A binder for the molybdenum cofactor biosynthesis protein MoaE, from a Candidatus Bathyarchaeota archaeon, faced an awkward chemical problem at this site. The surface centred on a helix rich in charged side chains, with a few small or nonpolar residues between them. Covering such a surface strips water from charged groups, a cost that close packing and polar partners must repay.

Target sequence: MWDVKIYEGPVDLPIGQVIASVRENPELDEAGCIALYLGIVRGVSEDGREVESFLVEGDRDEVEKLLRHLAARLEGRWGVIDVRIHLVMGRLSVGDPILLVVVAGEYREDVLQAVKDAVDAIKSLKVLRKTEVLRQGE

Starting minibinder, 93 residues long: NLIEKAESLEEKLEELLASGNFDEEELEELLEEMFEIEEEFEEFIAEVYESVGEDNEEKKEEMDELIEIMISIYAIIKKLHKELRKQRREARQ

Computed backbone of the complex, before any changes:
Amino acid sequence: MWDVKIYEGPVDLPIGQVIASVRENPELDEAGCIALYLGIVRGVSEDGREVESFLVEGDRDEVEKLLRHLAARLEGRWGVIDVRIHLVMGRLSVGDPILLVVVAGEYREDVLQAVKDAVDAIKSLKVLRKTEVLRQGE
Amino acid sequence: NLIEKAESLEEKLEELLASGNFDEEELEELLEEMFEIEEEFEEFIAEVYESVGEDNEEKKEEMDELIEIMISIYAIIKKLHKELRKQRREARQ
């Protein structure tokens, strides 16, 4: 539940509540760093074209299963203390939140690398289809 | 085969945790073995979701079994990291 959650969007992500939950972790007295990544819908595609909307689709149960696996892997690989992954599915507008990753750990190098690895893995996740809907012929 | 590799690694990690007496180098050696399994597993996951048609149900079941084993592996590693942190705290006393 609070390590992985999927929302039907558009929706605001509960950033403050997630961070508060992480700070309540009993092992957090060993943490030196909390890092957060907030992914939002970009208005310009990689090749410079205007984005109208962003469609995030997938089987919710399968996406959640792979995100739980990813969260566990990041804790094991980097020795971090807490990993939270919140993902928004649906048809999203430019500026809407898509993804919140929060990682807490002892050393900032591990925490920052875990955040980067999480984002990279989620962007590559085949069970999750992501489509930029481009502004037509204008 | 990949299931057998993961089960073997899980057993080694359980034995290391149960020993109660290990160092960072011993954990790092097992982590290298884990990284090799992870590379193979990520390729397998990609194959499962790139497969066309209904024949991927058996692969999904194998993937699900591997996920459970790997999550168990990661939980043991988290305990090993926690034990190393405890040892460092006690050494400062």
């Amino acid at each position: 539940m609070w390590d992985v959650k999927i929302y039907e969007g558009p929706v605001d992500l509960p950033i403050g509540q997630v961070i508060a939950s992480v700070r309540e972790n009993p092992e957090l007295d060993e943490a030196g760093c909390i890092a957060l990544y907030l992914g939002i819908v970009r208005g310009v595609s990689e090749d410079g074209r205007e984005v109208e909307s962003f469609l995030v689709e997938g089987d919710r149960d399968e996406v959640e299963k792979l995100l739980r696996h990813l969260a566990a892997r990041l804790e094991g690989r980097w020795g971090v203390i807490d990993v939270r992954i919140h993902l928004v599915m649906g048809r999203l507008s430019v500026g809407d939140p898509i993804l919140l990753v929060v990682v807490a750990g002892e050393y900032r190098e591990d925490v920052l690398q875990a955040v980067k690895d999480a984002v990279d893995a989620i962007k590559s996740l085949k069970v999750l289809r992501k489509t930029e809907v481009l502004r037509q012929g204008e | 085969n990949l299931i057998e590799k993961a089960e073997s690694l899980e057993e080694k990690l359980e034995e290391l945790l149960a020993s109660g007496n290990f160092d960072e180098e011993e954990l790092e050696e097992l982590l290298e073995e884990m990284f090799e399994i992870e590379e193979e597993f990520e390729e397998f996951i990609a194959e499962v979701y790139e497969s066309v048609g209904e024949d991927n149900e058996e692969k999904k079941e194998e993937m699900d079994e591997l996920i459970e084993i790997m999550i168990s592996i990661y939980a043991i590693i988290k305990k090993l990291h926690k034990e190393l942190r405890k040892q460092r705290r006690e050494a400062r006393q």

The binder met the target with its second and third helices. Each step made replacements in the current lead, meaning the best design up to that point, and was judged against it. All structures and outcomes here were computed, with no measured affinity behind them.

Step 1 combined Y49R and I77L. Binder Tyr49, in helix 2, lay against target Leu66 and Val127, while Ile77, in helix 3, rested on target Gly76. The pair was predicted to be neutral, and the starting design remained the current lead. Arg49 leaned on target Lys126 and Leu77 still covered Gly76, while the salt bridge to target Arg73 passed from binder Glu42 to Glu38. These exchanges may have roughly cancelled.

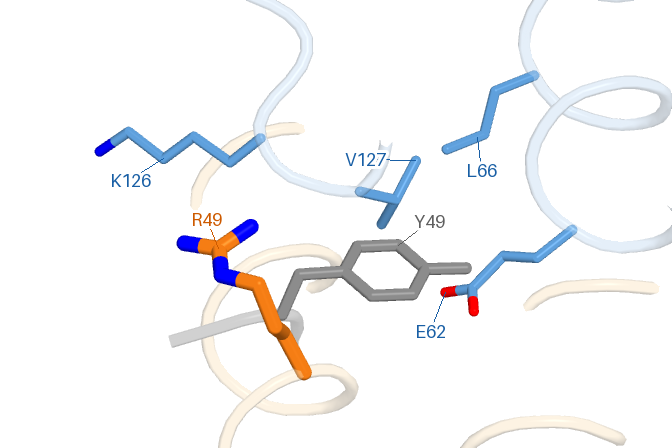
Y49R with target Glu62, Leu66, Lys126 and Val127; close-ups show the old side chain in gray, the new one in orange and target residues in blue. Each close-up shows one of several predicted models, with close polar atoms joined by dashes; a bond that most other predictions lack is treated as absent in the text.

Step 2 introduced Y74R and R89H into helix 3. Binder Tyr74 lay across target Ala72, Arg73 and Gly76, and Arg89 paired with target Glu30. The predicted effect was strongly negative. The binder could no longer be placed reliably, so its new contacts were unknown. Plausibly, losing a broad ring and bringing a positive charge toward target Arg73 did most of the harm.

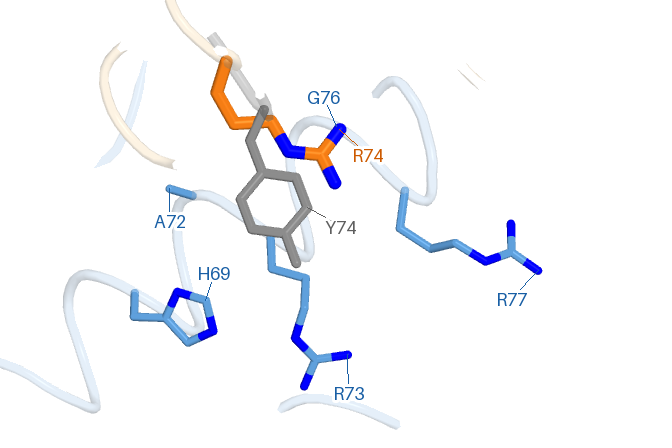
Y74R with target His69, Ala72, Arg73, Gly76 and Arg77.

In step 3, E42R and K60Y altered binder residues that formed salt bridges, Glu42 with target Arg73 and Lys60 with target Glu62. The variant underperformed badly in silico. Arg42 found no stable partner, and Tyr60 merely rested against Glu62. Losing both charge pairs was the likely cause, perhaps compounded by repulsion from Arg73.

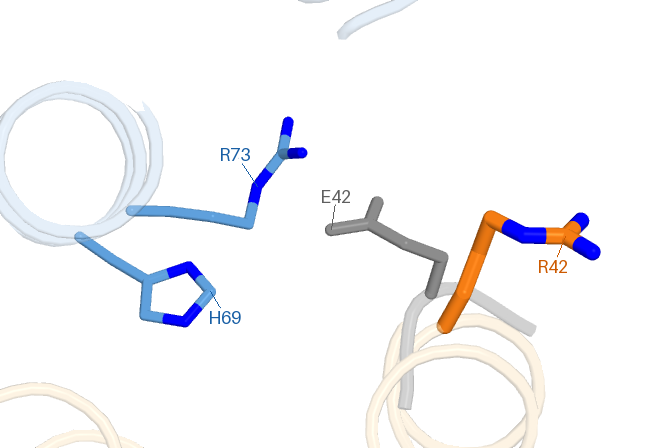
E42R with target His69 and Arg73.

Step 4 made E42Q and Y49P in helix 2, where Glu42 paired with target Arg73 and Tyr49 covered target Leu66 and Val127. This was predicted to be deleterious. Gln42 only grazed target His69 and Arg73, although binder Glu38 bonded to both, and Pro49 retained just Val127. Since a similar handover to Glu38 had been tolerated in step 1, proline's tendency to disrupt helices was a reasonable suspect.

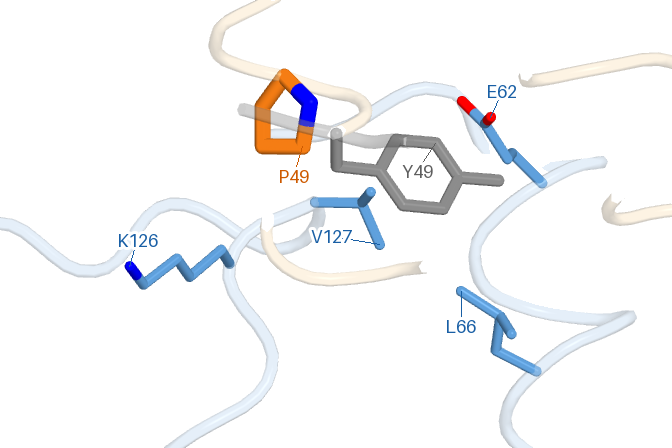
Y49P with target Glu62, Leu66, Lys126 and Val127.

Step 5 brought I67L and K78A to helix 3. Binder Ile67 sat against target Lys65 and His69, and Lys78 formed a salt bridge with target Glu75. The predicted effect was positive, and both replacements entered the current lead. Leu67 kept the old contacts and also reached target Leu66, Ala78 still touched Glu75, and binder Arg85 gained a salt bridge to target Glu27. The added packing and new charge pair may have outweighed the lost one, though neither replacement was tested alone.

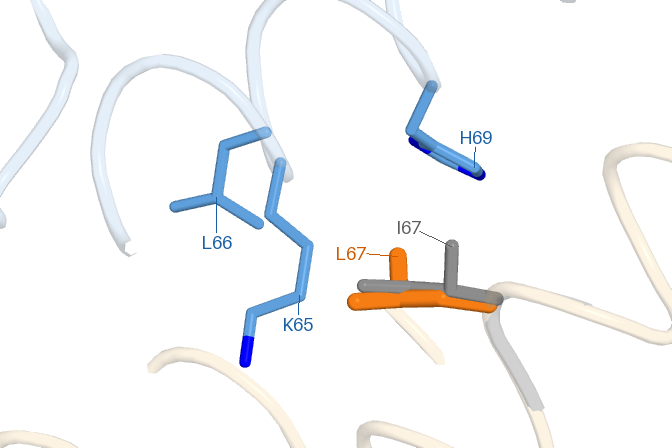
I67L with target Lys65, Leu66 and His69.

Step 6 paired K60I with H81Q. In the current lead, binder Lys60 had no lasting target contact, while His81 hydrogen-bonded to the backbone of target Gly76 and lay on Gly79. The variant underperformed in silico. Ile60 found no partner, and Gln81 stayed on Gly79 without the hydrogen bond. Binder Arg85 also exchanged its contacts with target Glu27 and Glu30 for a bond to the Gly79 backbone. A histidine ring probably suited the exposed backbone around these glycines better than a flexible amide did.

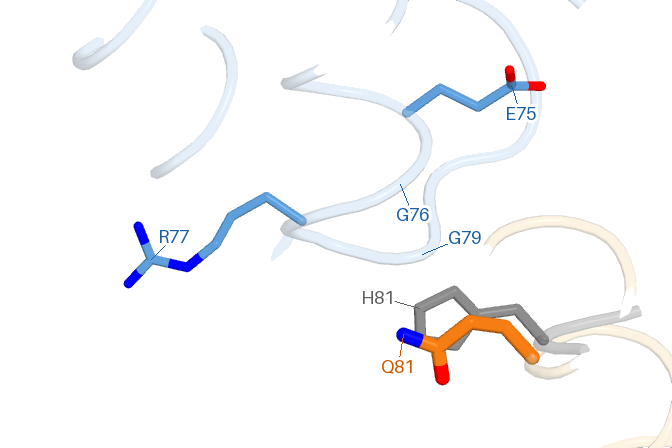
H81Q with target Glu75, Gly76, Arg77 and Gly79.

Step 7 tried E38D and F41Y in helix 2, where Glu38 lay along target Arg73 and Phe41 against target His69. The predicted effect was negative. Both contacts survived, and Asp38 added a salt bridge to Arg73, but binder Asp64 and Ile71 lost their packing against target Lys65 and Ala72, respectively. The local contacts did not explain the result; helix 3 may have been seated less well.

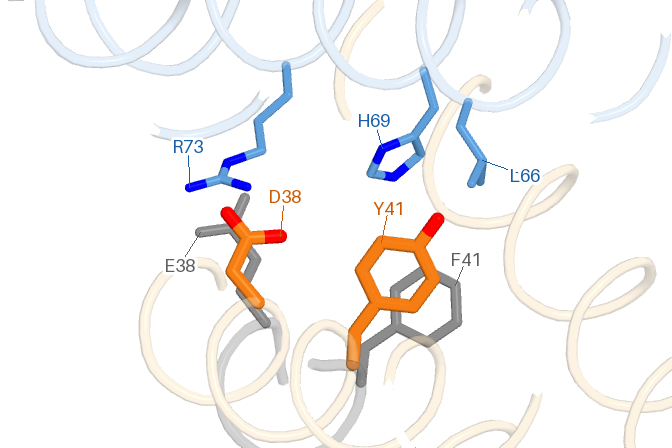
E38D and F41Y with target Leu66, His69 and Arg73.

Y74D and K82H made up step 8. Binder Tyr74 then covered target His69, Ala72 and Arg73, and Lys82 paired with target Glu27. The combination was predicted to be highly deleterious. Asp74 formed a salt bridge and a backbone hydrogen bond with Arg73, and His82 hydrogen-bonded to Glu27, yet binder Ile71 came away from target His69 and Ala72. New polar bonds apparently could not make up for the lost packing and the lost Glu27 salt bridge.

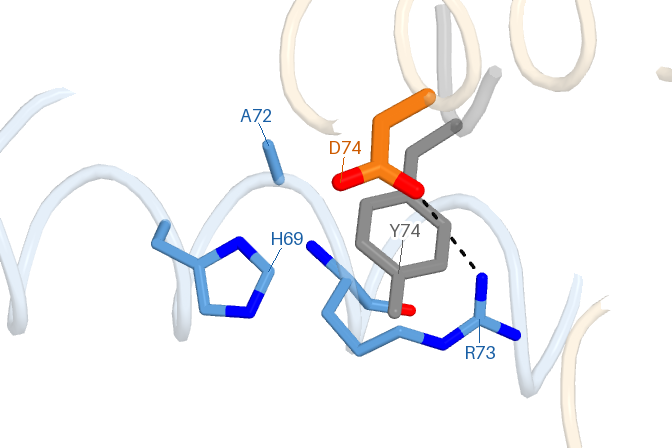
Y74D with target His69, Ala72 and Arg73.

Step 9 combined L31M and L67V. Binder Leu31, in helix 2, had no consistent target contact, whereas Leu67 pressed against target Lys65, Leu66 and His69. This design outperformed the current lead in silico and took its place. Met31 reached target Arg77, Val67 only brushed its former neighbours, and binder Arg85 bonded to the backbone of target Gly79. Flexible methionine lying along the arginine may have extended the interface enough to offset the lighter contact at position 67.

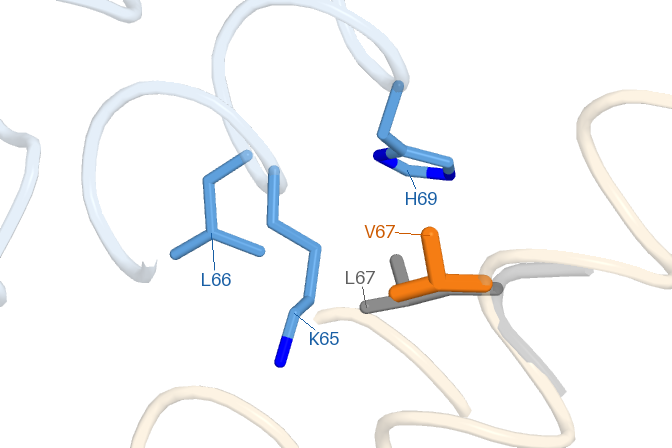
L67V with target Lys65, Leu66 and His69.

Step 10 placed M63Y and A75E in helix 3. Binder Met63 grazed target Glu62, and Ala75 had no regular partner. The replacements were predicted to be deleterious. Tyr63 settled against target Lys65 and Leu66, and the new binder Glu75 hydrogen-bonded to target Trp2, while binder Asp64 lost its packing on Lys65. With contacts mostly added, the structure offered no clear explanation.

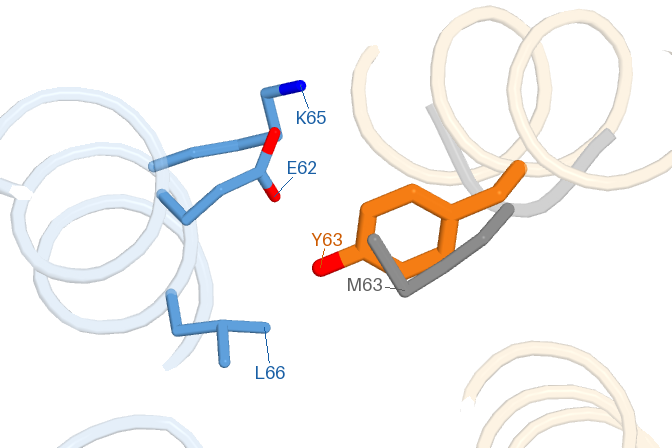
M63Y with target Glu62, Lys65 and Leu66.

In step 11, I71S accompanied Y74R. Binder Ile71 nestled among target Arg68, His69 and Ala72, and Tyr74 covered target Ala72 and Arg73. A large negative effect was predicted. The binder adopted a different orientation, with Ser71 making no stable contact and Arg74 close to the like charge of target Arg68. Removing neighbouring hydrophobic side chains probably dismantled the patch that positioned helix 3.

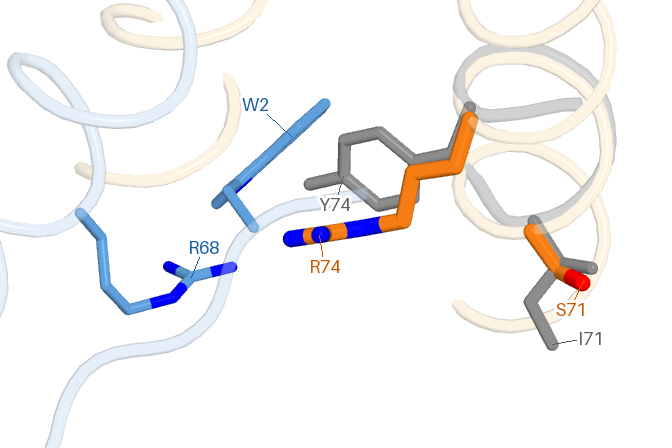
Y74R and I71S with target Trp2 and Arg68, the old binder overlaid on the new pose.

Step 12 made M70Y and H81T. Binder Met70 lightly touched target His69, while His81 bonded to the backbone of target Gly76 and rested on Gly79. In silico, the variant underperformed by a wide margin. Tyr70 engaged His69 no better, Thr81 lost the hydrogen bond and scarcely reached Gly79, and binder Arg85 switched its salt bridge from target Glu27 to Glu106. Threonine was probably too short to stand in for histidine, although the bulk at position 70 could also have contributed.

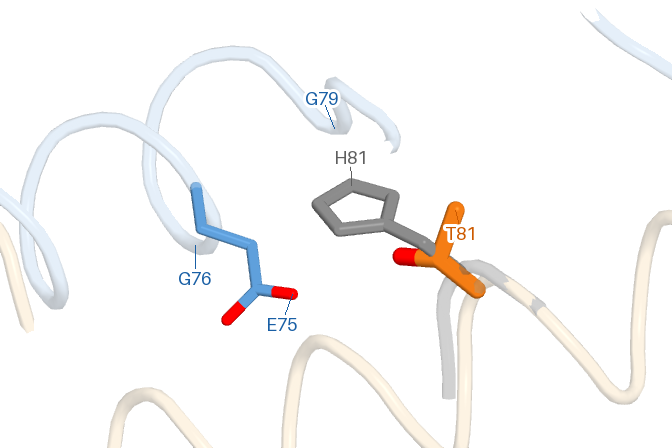
H81T with target Glu75, Gly76 and Gly79.

Step 13 joined F41I to A78Q. Binder Phe41 lay against target His69, and Ala78 against target Glu75. The pair was predicted to be strongly deleterious. Ile41 kept only a glancing contact with His69, whereas Gln78 retained Glu75 and added a hydrogen bond to the backbone of target Val80. The loss of an aromatic partner for histidine was one likely cost, and confining a longer side chain at position 78 was possibly another.

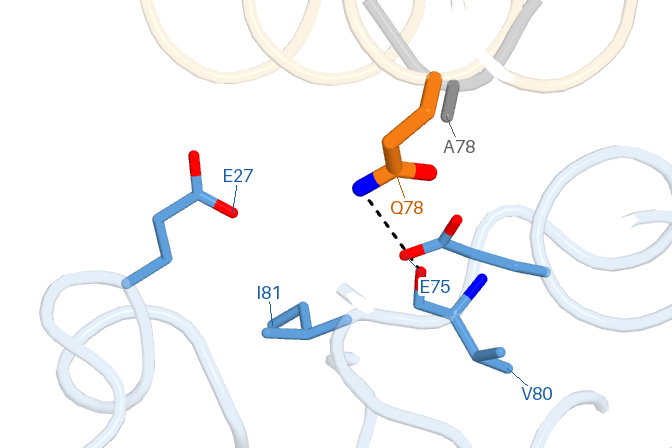
A78Q with target Glu27, Glu75, Val80 and Ile81.

Step 14 tested F35L and R89Y. Binder Phe35 rested on target Arg77, and Arg89 by then only brushed target Glu30. The predicted effect was negligible, and neither replacement was kept. Leu35 preserved the Arg77 contact, while Tyr89 had no steady partner. This suggested that an aliphatic side chain could serve at position 35 and that position 89 contributed little.

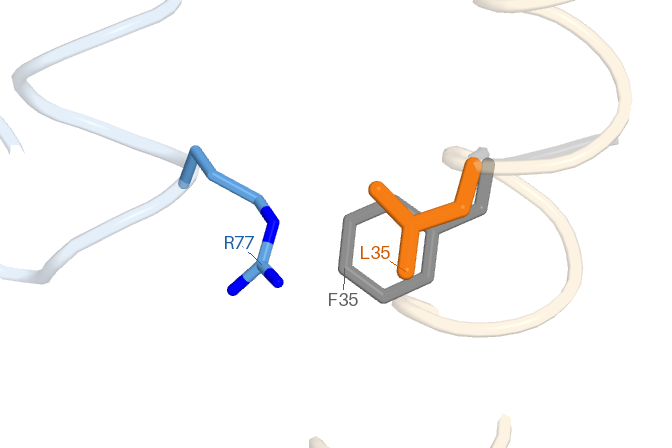
F35L with target Arg77.

Step 15 introduced M70F and A78L, where binder Met70 grazed target His69 and Ala78 touched target Glu75. The design underperformed severely in silico. Phe70 remained marginal and Leu78 still met Glu75, but binder Ile71 lost target Ala72 and binder Arg85 lost its salt bridge to target Glu27. Extra bulk at either position may have kept helix 3 from settling closely, consistent with steps 12 and 13.

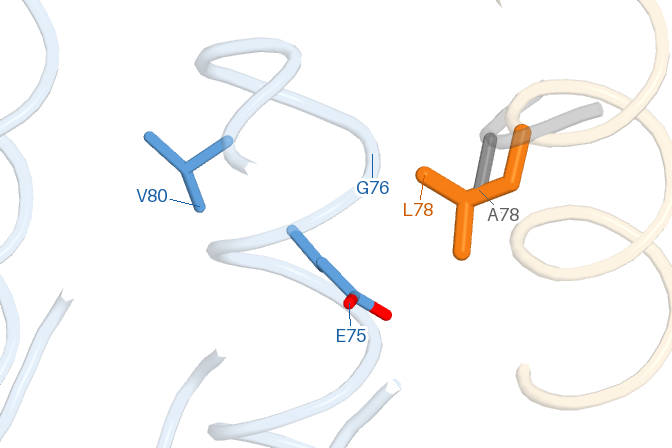
A78L with target Glu75, Gly76 and Val80.

Step 16 made K5R in helix 1 and R92N at the end of helix 3. Neither original residue had a persistent target contact. The change was predicted to be neutral and was not carried forward. The new side chains likewise left the target alone, which probably explained the result. Binder Arg85 lost its bond to the backbone of target Gly79 at no evident cost.

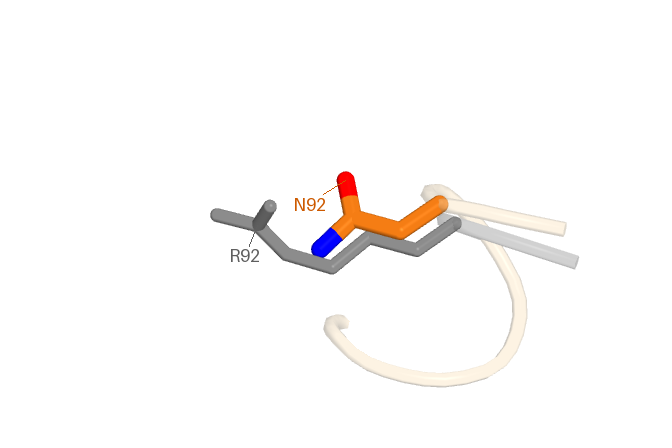
R92N, with no target residue near enough to be drawn.

Step 17 combined K60A and R85Q. Binder Lys60 paired with target Glu62, while Arg85 bridged target Glu27 and Glu30, bonded to the Gly79 backbone and lay against Glu106. The predicted effect was sharply negative. Ala60 lost contact, Gln85 made only a hydrogen bond to Glu106, and binder Arg88 lost its salt bridge to that glutamate. Neutral side chains presumably left these acidic groups poorly compensated.

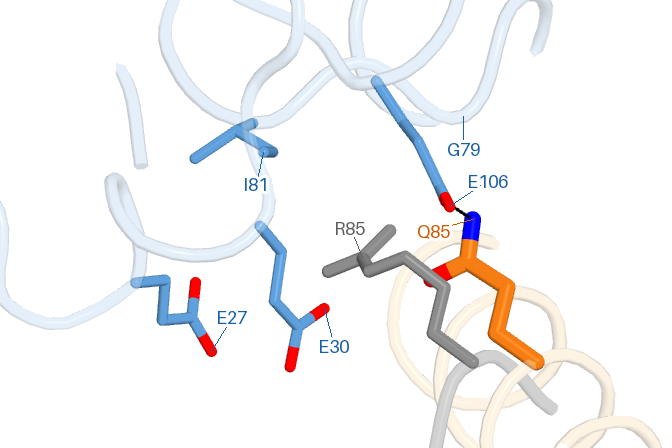
R85Q with target Glu27, Glu30, Gly79, Ile81 and Glu106.

Step 18 paired N56Y with M70N in helix 3. Binder Asn56 had no stable target contact, and Met70 skimmed target His69. The pair was predicted to be beneficial, and both replacements joined the current lead. Tyr56 found no partner, but Asn70 hydrogen-bonded to His69. Binder Glu38 also bonded to that histidine and paired with target Arg73. A compact polar network seemed the likeliest reason, although an indirect contribution from Tyr56 could not be excluded.

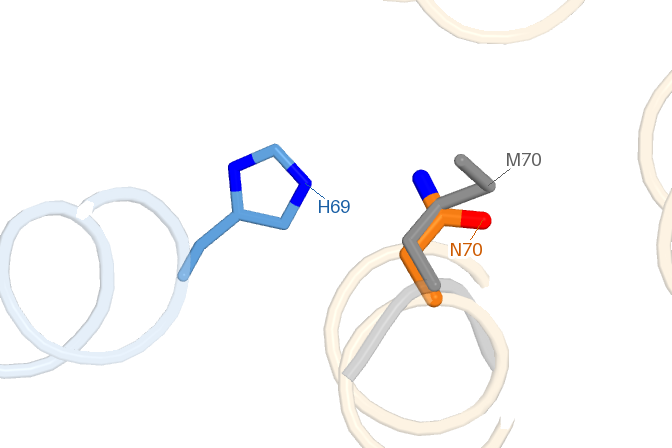
M70N with target His69.

That design was the best overall. It carried L31M, N56Y, I67V (by way of leucine), M70N and K78A, had a confidently predicted interface, and far outperformed the starting design in silico.

Final sequence: NLIEKAESLEEKLEELLASGNFDEEELEELMEEMFEIEEEFEEFIAEVYESVGEDYEEKKEEMDELVEINISIYAIIAKLHKELRKQRREARQ

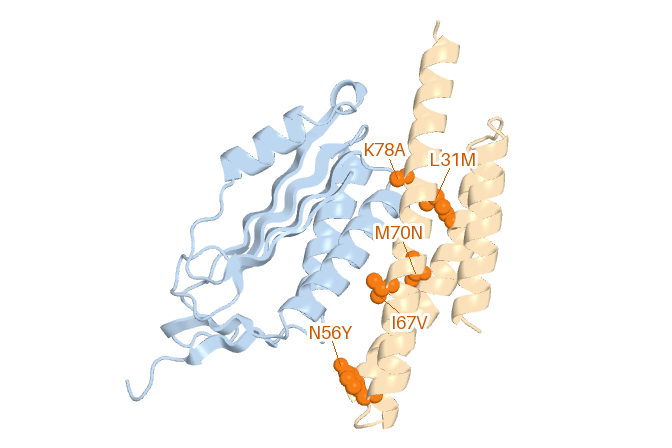
The whole final complex, with the target in pale blue, the binder in pale orange and side chains that differ from the start as orange spheres.

Because replacements came in pairs, the needs of single positions remained inferences. The predictions favored a hydrophobic centre of binder Phe41, Ile71 and Tyr74 over the target helix from Arg68 to Arg73. Beside it, they favored polar partners for target His69 and Arg73, supplied by binder Asn70, Glu38 and Glu42. Farther along, the preferred binder had nonpolar side chains at positions 31 and 35 against target Arg77, a small alanine at 78, and His81 on the backbone around target Gly76 and Gly79. Positive charges completed the interface, with binder Lys82, Arg85 and Arg88 facing target Glu27, Glu30 and Glu106, and binder Lys60 facing target Glu62. Binder positions 35, 67 and 77 tolerated aliphatic alternatives, and 5, 89 and 92 appeared to matter little.

The predictions disfavored designs with a charge of either sign at binder position 74, aromatic bulk at 70, glutamine or leucine at 78, proline at 49, a reversed charge at 42, or the loss of His81 or Arg85. They also disfavored adding hydrogen bonds or salt bridges at the expense of the central packing.